# Changing a minibinder against a spider mite cystatin

The target is a cystatin domain-containing protein from Tetranychus urticae.

Target sequence: MQFFMLTVCLFGTVFAKSPSTEWTPLPVDDPTVIKLAKQAVADVNSQEKFTYNKLIVITEAKSVVDDGVTYMLKMIIQKTYCPLSKPYHDDCEINQGLPGSTCIVDAHKPVGSEEIKIGRLQCDEIPQPPS

Starting binder sequence: NEIKKELDKLEKVLKETRDAKKIAKAAKRLVIALAKEPMDKDLIKKARKVLARMRNVRRELGPSAPGAGLVYIYQAVIEEMIEKAIEELEEAKQ

Folding the sequences together gives this model.
């Protein structure tokens, strides 16, 4: 048992010795990616004054090993008609009279933790076409 | 290829209807496919043709038509994803 574990570690170490600075793409429909995107939208909404934002689509997801796992997501959000005075629900109608936003999310999952902590969350409005 | 399938579906919808909600739904499926796979040169050419059709159709939609805002959002996202794919192909040639 001891020798088997050492052999597995040696093969795993050699095989897993890749550059830690390289980002690896993740499927945008990965459950962890979706959960992180929903966390990010909740964080955006915690800073809003009037109405909720809704997640529209995740456009990019990637990760890198960096003392745990660091994630980067790009996603689109849109304001809704649902007032913050009431609980959010998935049926909230988007307010298409307002611009959508592109958001970049940086997050980190520490070694040995199941929780992902959002570090950077930056949203910029998508330019509207001229009238 | 999933991108090709979704491009074909979006092009069909663009030809058949001016229902902005249906167009937005097809465009969303294409965005998801583009986010999962890289595009080769032939797919980029096809995507640019479909995007041009989508721009023309969007101009025919009224700004207050239900779903028109989503059509614009997805159009902008698709355009950016195509430009990124072109840049990636140009870099790979270098």

Every structure and binding outcome here comes from a prediction model, and none has been measured.

1. What do p.Ala65Gly, p.Ala68Ser and p.Tyr72Phe do to the starting binder, our first parent? Result: The calculation strongly disfavors this candidate and cannot place it reliably. In the parent, both alanines make backbone hydrogen bonds to target Gln96, while Tyr72 lies along target Pro127, Gln128 and Pro129 and hydrogen-bonds to the Pro127 backbone. Phenylalanine lacks tyrosine's hydroxyl and glycine may loosen the loop, so either could contribute.

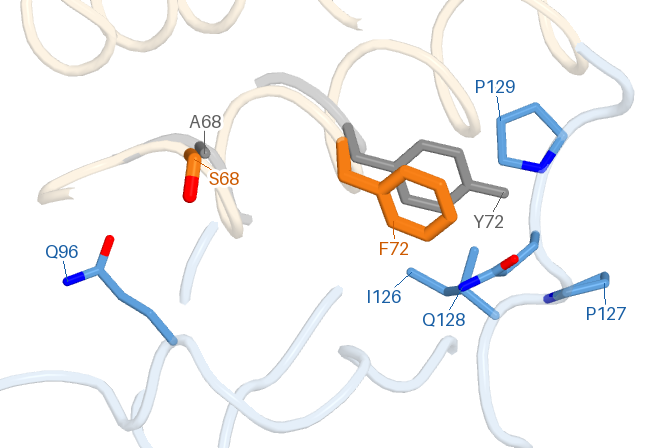
Changes p.Tyr72Phe and p.Ala68Ser near target Gln96 and Ile126 to Pro129, with old side chains gray, new ones orange and target residues blue. Throughout, dashed lines are the polar contacts of just the one model drawn; a bond that most other predictions lack is treated as absent in the text.

2. How does p.Ala35Lys fare alongside p.Leu70Val? Result: The modelled interaction gets much weaker, with no dependable binding arrangement. The parent's Ala35, in helix 2, sits against target Val28 and Thr59, and its Leu70, in helix 4, meets target Ile56 and Ile94. Lysine may crowd the first site, while the shorter valine may underfill the second.

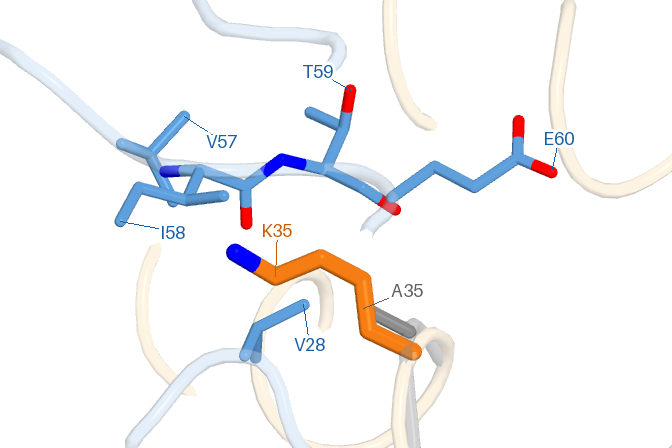
Change p.Ala35Lys, laid onto the parent's pose, near target Val28 and Thr59.

3. What follows from p.Arg58Ile and p.Tyr72Gln? Result: This candidate scores below the parent. Binder Arg58, in helix 3, only grazes target Pro129, and isoleucine makes no lasting contact. Gln72 gives up all of the tyrosine's contacts. Aromatic rings stack well on prolines, so losing the ring is a plausible cause.

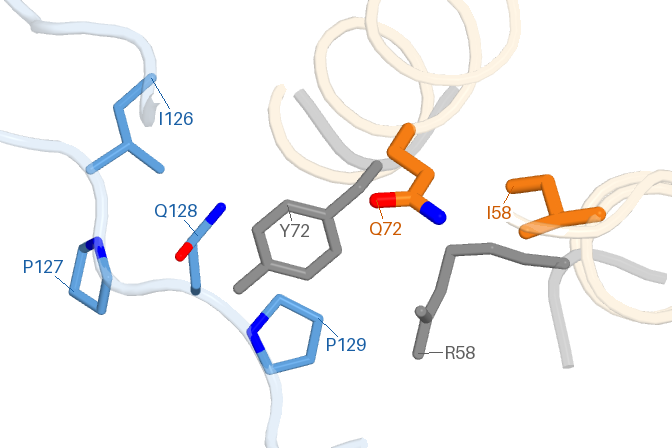
Changes p.Tyr72Gln and p.Arg58Ile beside target Ile126 to Pro129.

4. How about p.Gly67His, p.Tyr72Glu and p.Tyr74Phe together? Result: The combination is disfavored by the calculation. His67 keeps the backbone hydrogen bond to target Gln96, and Phe74 covers target Ile56 and Val57 as tyrosine does. Glu72 still reaches target Pro129 but loses Gln128 and Pro127, hydrogen bond included, which makes it the likeliest source of the drop.

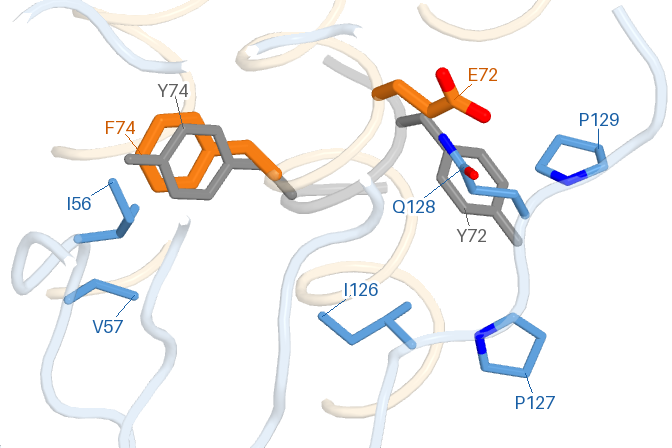
Changes p.Tyr72Glu and p.Tyr74Phe with target Ile56, Val57 and Ile126 to Pro129.

5. Where do p.Val31Met, p.Lys36Tyr and p.Tyr74Ile lead? Result: The candidate scores far below the parent, and its position on the target is uncertain. The parent's Val31 and Tyr74 both rest on target Val57, and its Lys36 forms a salt bridge with target Asp29. Tyrosine cannot supply that charge, and the other changes reshape a hydrophobic contact that may need a close fit.

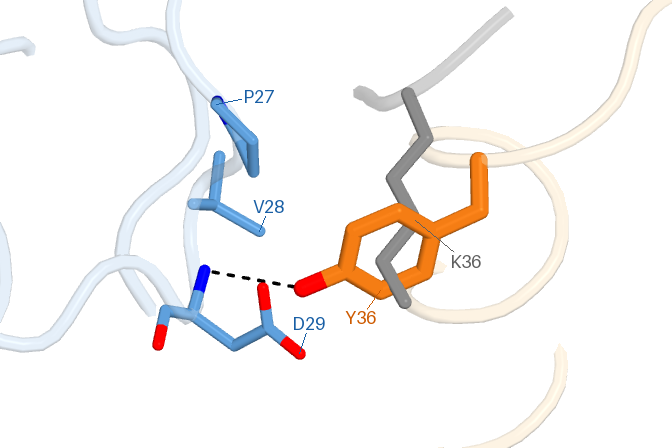
Change p.Lys36Tyr near target Pro27, Val28 and Asp29.

6. What happens with p.Val31Leu and p.Ile73Leu? Result: The calculation heavily disfavors the pair and finds no trustworthy placement. In the parent, Val31 touches target Val57 and Ile73 touches target Ile126. Leucine is also hydrophobic but branches farther from the backbone, so shape may matter at one or both sites.

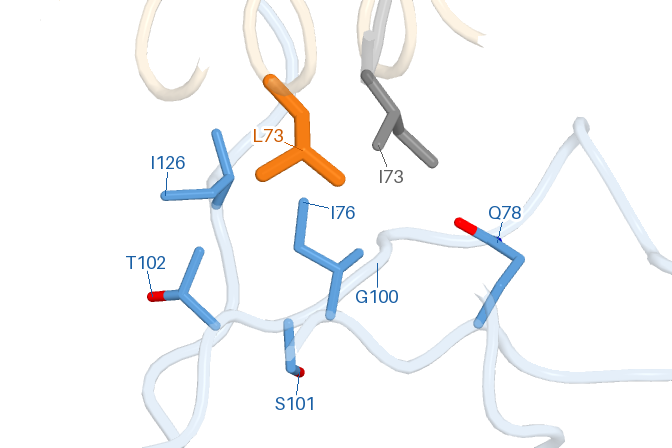
Change p.Ile73Leu near target Ile76, Gln78 and Ile126.

7. What is the effect of p.Lys28Leu with p.Ser64Asp? Result: The modelled interaction gets weaker. Binder Leu28 leans on target Val57 but cannot make lysine's hydrogen bond to the target Ile56 backbone. Asp64 loses serine's backbone bond to target Gln96, and neighboring Ala65 lets go too. Binder Leu70 also leaves target Ile56, and Tyr74 leaves target Val57, suggesting that the polar links help seat the hydrophobic ones.

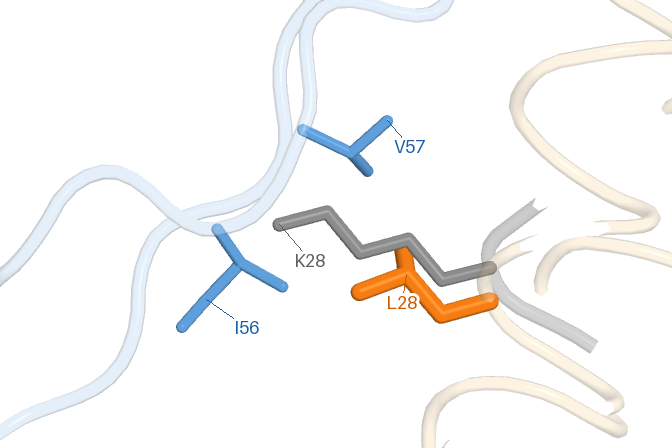
Change p.Lys28Leu beside target Ile56 and Val57.

8. What do p.Lys28Glu and p.Ile73Ser bring? Result: They are sharply disfavored by the calculation, which settles on no clear complex. Glutamate cannot donate the hydrogen bond that binder Lys28 offers the target Ile56 backbone. Serine, small and polar, is probably a poor substitute for isoleucine against target Ile126.

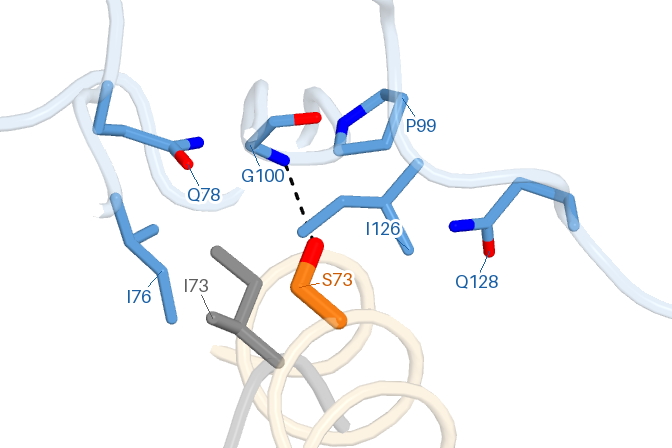
Change p.Ile73Ser near target Ile76, Gln78 and Ile126.

9. How does helix 4 respond to p.Tyr72Leu, p.Ile73Lys and p.Tyr74Gly? Result: The modelled interaction weakens greatly, and no reliable pose emerges. These parent residues cover target Pro127 to Pro129, Ile126, and Ile56 and Val57, respectively. The changes remove both rings, put a charge at a hydrophobic contact and introduce a helix-destabilizing glycine, any of which could be costly.

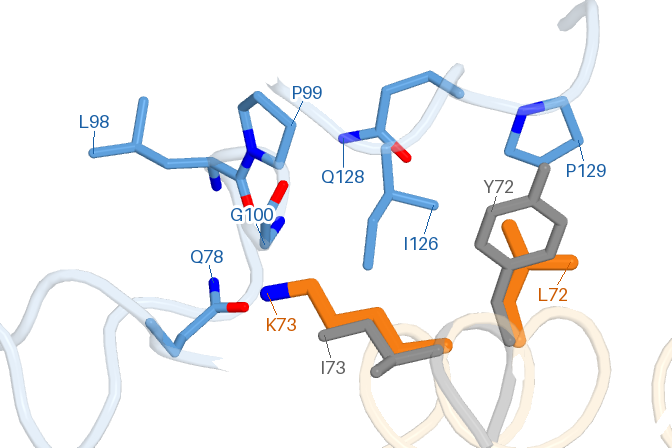
Changes p.Tyr72Leu and p.Ile73Lys, laid onto the parent's pose, near target Gln78, Ile126, Gln128 and Pro129.

10. What comes of p.Ala35Phe, p.Ala65Tyr and p.Leu70Tyr? Result: The candidate scores below the parent. Tyr70 keeps target Ile56 and Ile94 and adds a hydrogen bond to target Lys54, but Phe35 retains only target Thr59, and Tyr65 loses target Gln96. The binder shifts, perhaps to accommodate the rings. Its Ile32, Pro63 and Ile73 gain contacts, while Lys28 loses its hydrogen bond, Val31 its packing and Lys36 its salt bridge.

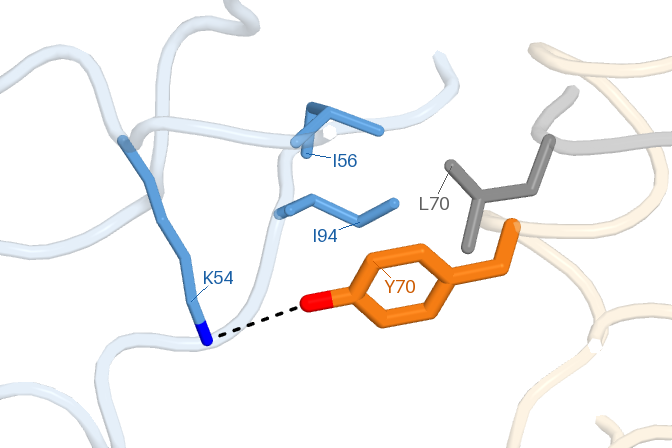
Change p.Leu70Tyr with target Lys54, Ile56 and Ile94.

11. What about p.Pro63Ala plus p.Lys84Tyr? Result: The modelled interaction is far weaker, and the binder's placement is doubtful. The parent's Pro63 only brushes target Gln96, though its rigidity may shape the loop. Lys84, in helix 4, pairs with target Glu60 through a salt bridge that neutral tyrosine cannot form.

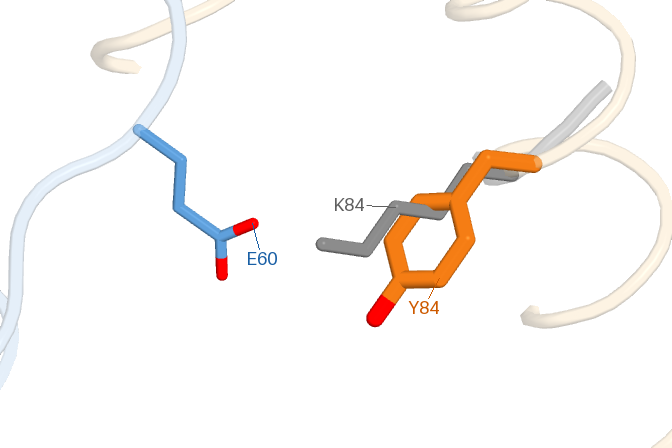
Change p.Lys84Tyr near target Glu60.

12. How does p.Lys84Tyr do with p.Ala65Lys and p.Leu70Phe instead? Result: This candidate scores well below the parent, without a credible pose. The charge facing target Glu60 is again missing, and bulkier residues now occupy the loop by target Gln96 and the site against target Ile56 and Ile94. The repeat casts suspicion on Tyr84 without isolating it.

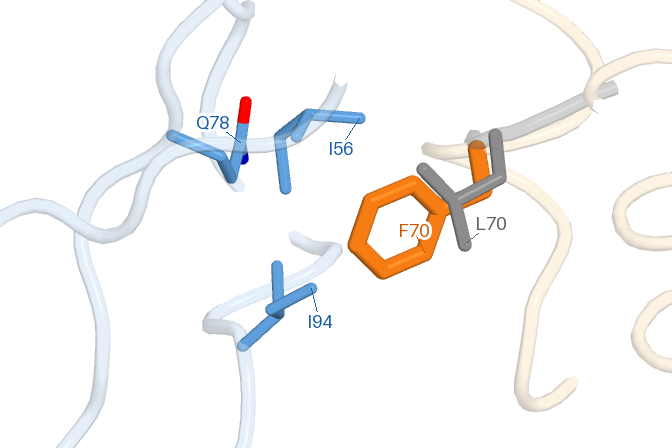
Change p.Leu70Phe near target Ile56, Gln78 and Ile94.

13. What do p.Arg58Tyr, p.Tyr72Trp and p.Ile86Glu do together? Result: The calculation strongly favors this candidate, which becomes the parent. Tyr58 rests on target Pro129, which arginine only skims. Trp72 keeps the hydrogen bond to the target Pro127 backbone and lies against Gln128 and Pro129, though it no longer packs against Pro127. Position 86 has no lasting target contact before or after, and a salt bridge appears between binder Glu80 and target Lys74. Aromatic cover of Pro129 is a plausible explanation, but the changes share the credit.

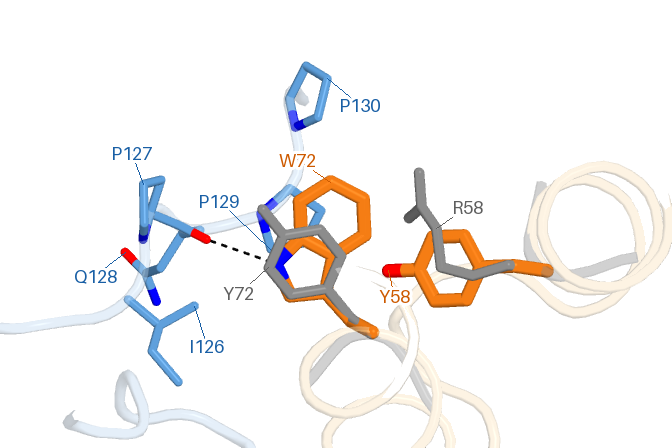
Changes p.Tyr72Trp and p.Arg58Tyr along target Ile126 to Pro130.

14. How does this parent take p.Ala35Gln and p.Val77Ser? Result: The modelled interaction gets substantially weaker. Gln35 still meets target Val28 and Thr59, but neighboring Lys36 loses its salt bridge to target Asp29. Where Val77 sits firmly against target Ile76, serine only glances off it and Thr59. Binder Ile73 picks up target Ile76, apparently without making up for the losses.

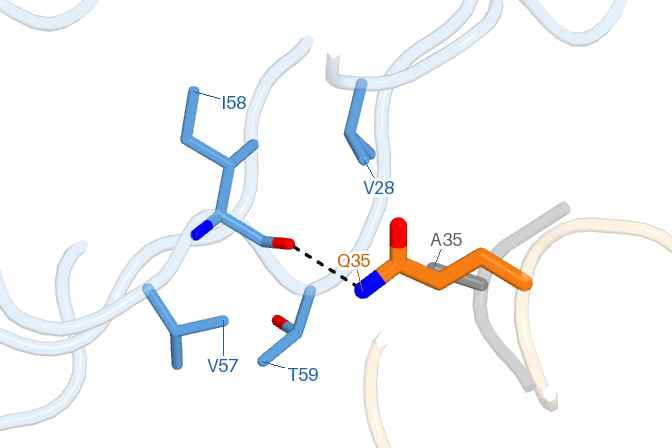
Change p.Ala35Gln near target Val28 and Val57 to Thr59.

15. What happens when p.Lys36Leu joins p.Ala68Asp? Result: The pair scores far below the parent. Leu36 keeps target Val28 and adds Pro27, but forfeits the salt bridge with Asp29. Asp68 holds its backbone bond to target Gln96, while binder Ala65 loses its own. The extra hydrophobic contact seems a poor trade for these polar links.

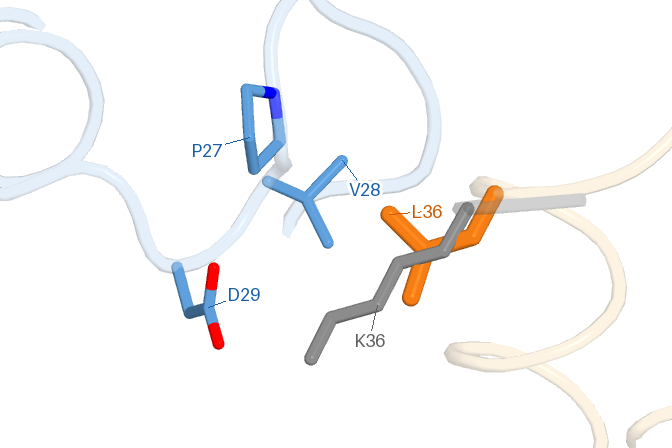
Change p.Lys36Leu with target Pro27, Val28 and Asp29.

16. Where do p.Ala35Leu and p.Trp72Phe leave the design? Result: The calculation strongly disfavors it and yields no convincing pose. Phenylalanine is aromatic but has no side-chain donor for the target Pro127 backbone, unlike tryptophan or tyrosine. Leucine may also be too large for alanine's place against target Val28 and Thr59.

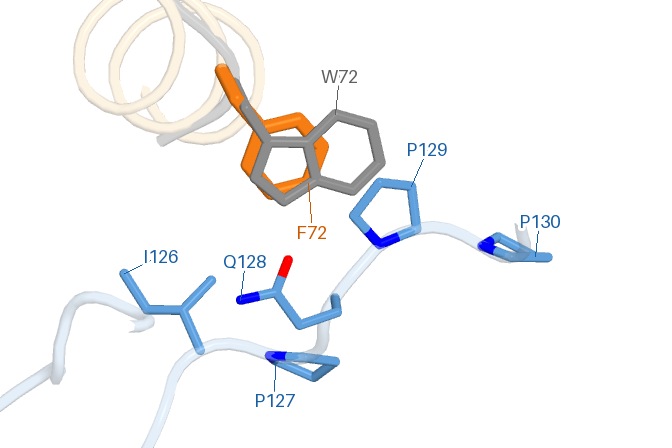
Change p.Trp72Phe beside target Ile126 to Pro130.

17. What is the outcome of p.Ala35Arg with p.Ile73Met? Result: The modelled interaction is much weaker, leaving the binding arrangement unresolved. Arginine brings length and charge to the spot facing target Val28 and Thr59. Methionine stays hydrophobic but is more flexible than isoleucine and may fit target Ile126 less well.

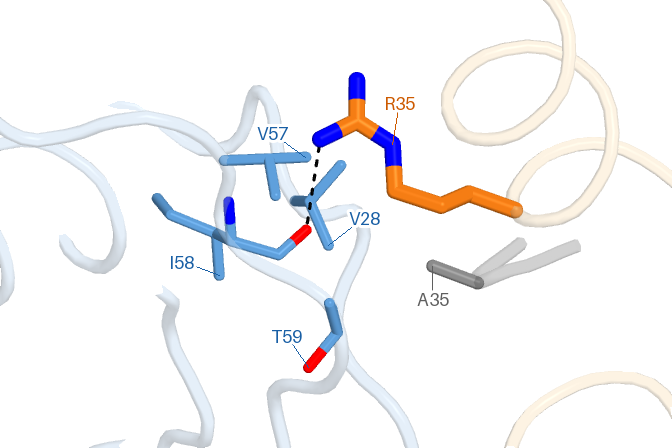
Change p.Ala35Arg near target Val28 and Val57 to Thr59.

18. How do p.Ala35Ser, p.Ala68Gly and p.Val77Thr compare with the parent? Result: They score far below it. Ser35 keeps target Val28 but loses Thr59. Gly68 drops its hydrogen bond to target Gln96, as does neighboring Gly69. Thr77 stays on target Ile76, joined by binder Ile73, while binder Val31 leaves target Val57. Added polarity and a more flexible start to helix 4 may both loosen the fit.

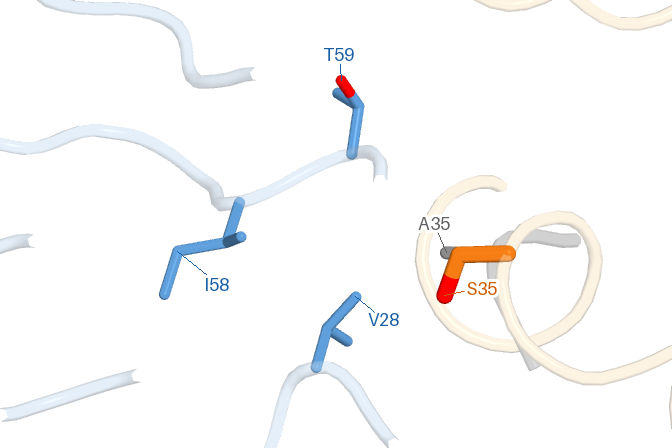
Change p.Ala35Ser near target Val28, Ile58 and Thr59.

19. What do p.Arg48Lys and p.Ala76Tyr contribute? Result: The candidate scores above the parent and replaces it. Binder Ala76 hardly reaches target Ile126, whereas Tyr76 lies against both Ile126 and Pro127. Neither arginine nor lysine at binder position 48 holds a target contact, so the new ring is the likelier cause, although it is not tested alone.

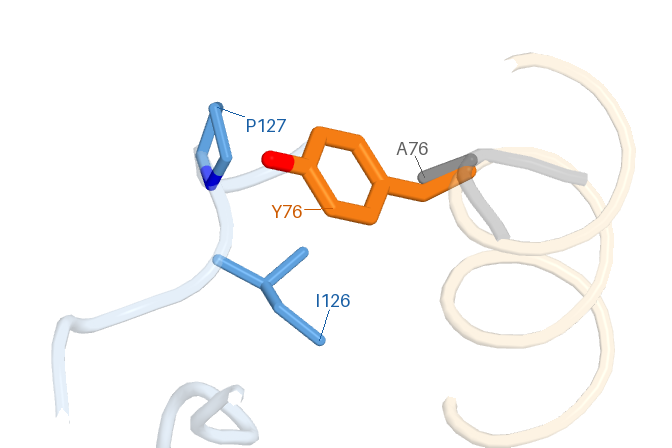
Change p.Ala76Tyr against target Ile126 and Pro127.

Candidate 19 is the best design overall, carrying p.Arg48Lys, p.Arg58Tyr, p.Tyr72Trp, p.Ala76Tyr and p.Ile86Glu. It scores far above the start, and its interface is predicted with confidence.

Final binder sequence: NEIKKELDKLEKVLKETRDAKKIAKAAKRLVIALAKEPMDKDLIKKAKKVLARMRNVYRELGPSAPGAGLVWIYQYVIEEMIEKAEEELEEAKQ

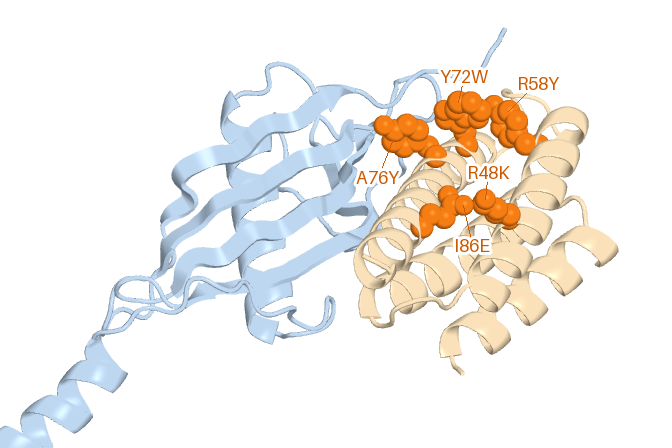
The final complex, with the target pale blue, the binder pale orange and side chains that differ from the start as orange spheres.

What does this target want from a binder? Every candidate combines changes, so lessons about single positions are inferences. The predictions favor aromatic side chains along the target's proline-rich tail, Ile126 to Pro130, supplied by binder Tyr58, Trp72 and Tyr76. Position 72 does best with a ring that can also donate a hydrogen bond to the target Pro127 backbone.

Elsewhere, they favor keeping closely fitted hydrophobic residues: binder Val31 and Tyr74 on target Val57, Leu70 on target Ile56 and Ile94, Ile73 on target Ile126, Val77 on target Ile76, and little Ala35 against target Val28 and Thr59. Binder lysines 28, 36 and 84 provide polar anchors to the target's Ile56 backbone, Asp29 and Glu60, respectively, while the backbone of binder Ala65 and Gly67 to Gly69 holds target Gln96.

The predictions argue against replacing those lysines, putting bulk or polarity at binder position 35, making the hydrophobic contacts polar, or disturbing the loop into helix 4. Both favored candidates instead put a ring where the binder had only been grazing the target's tail.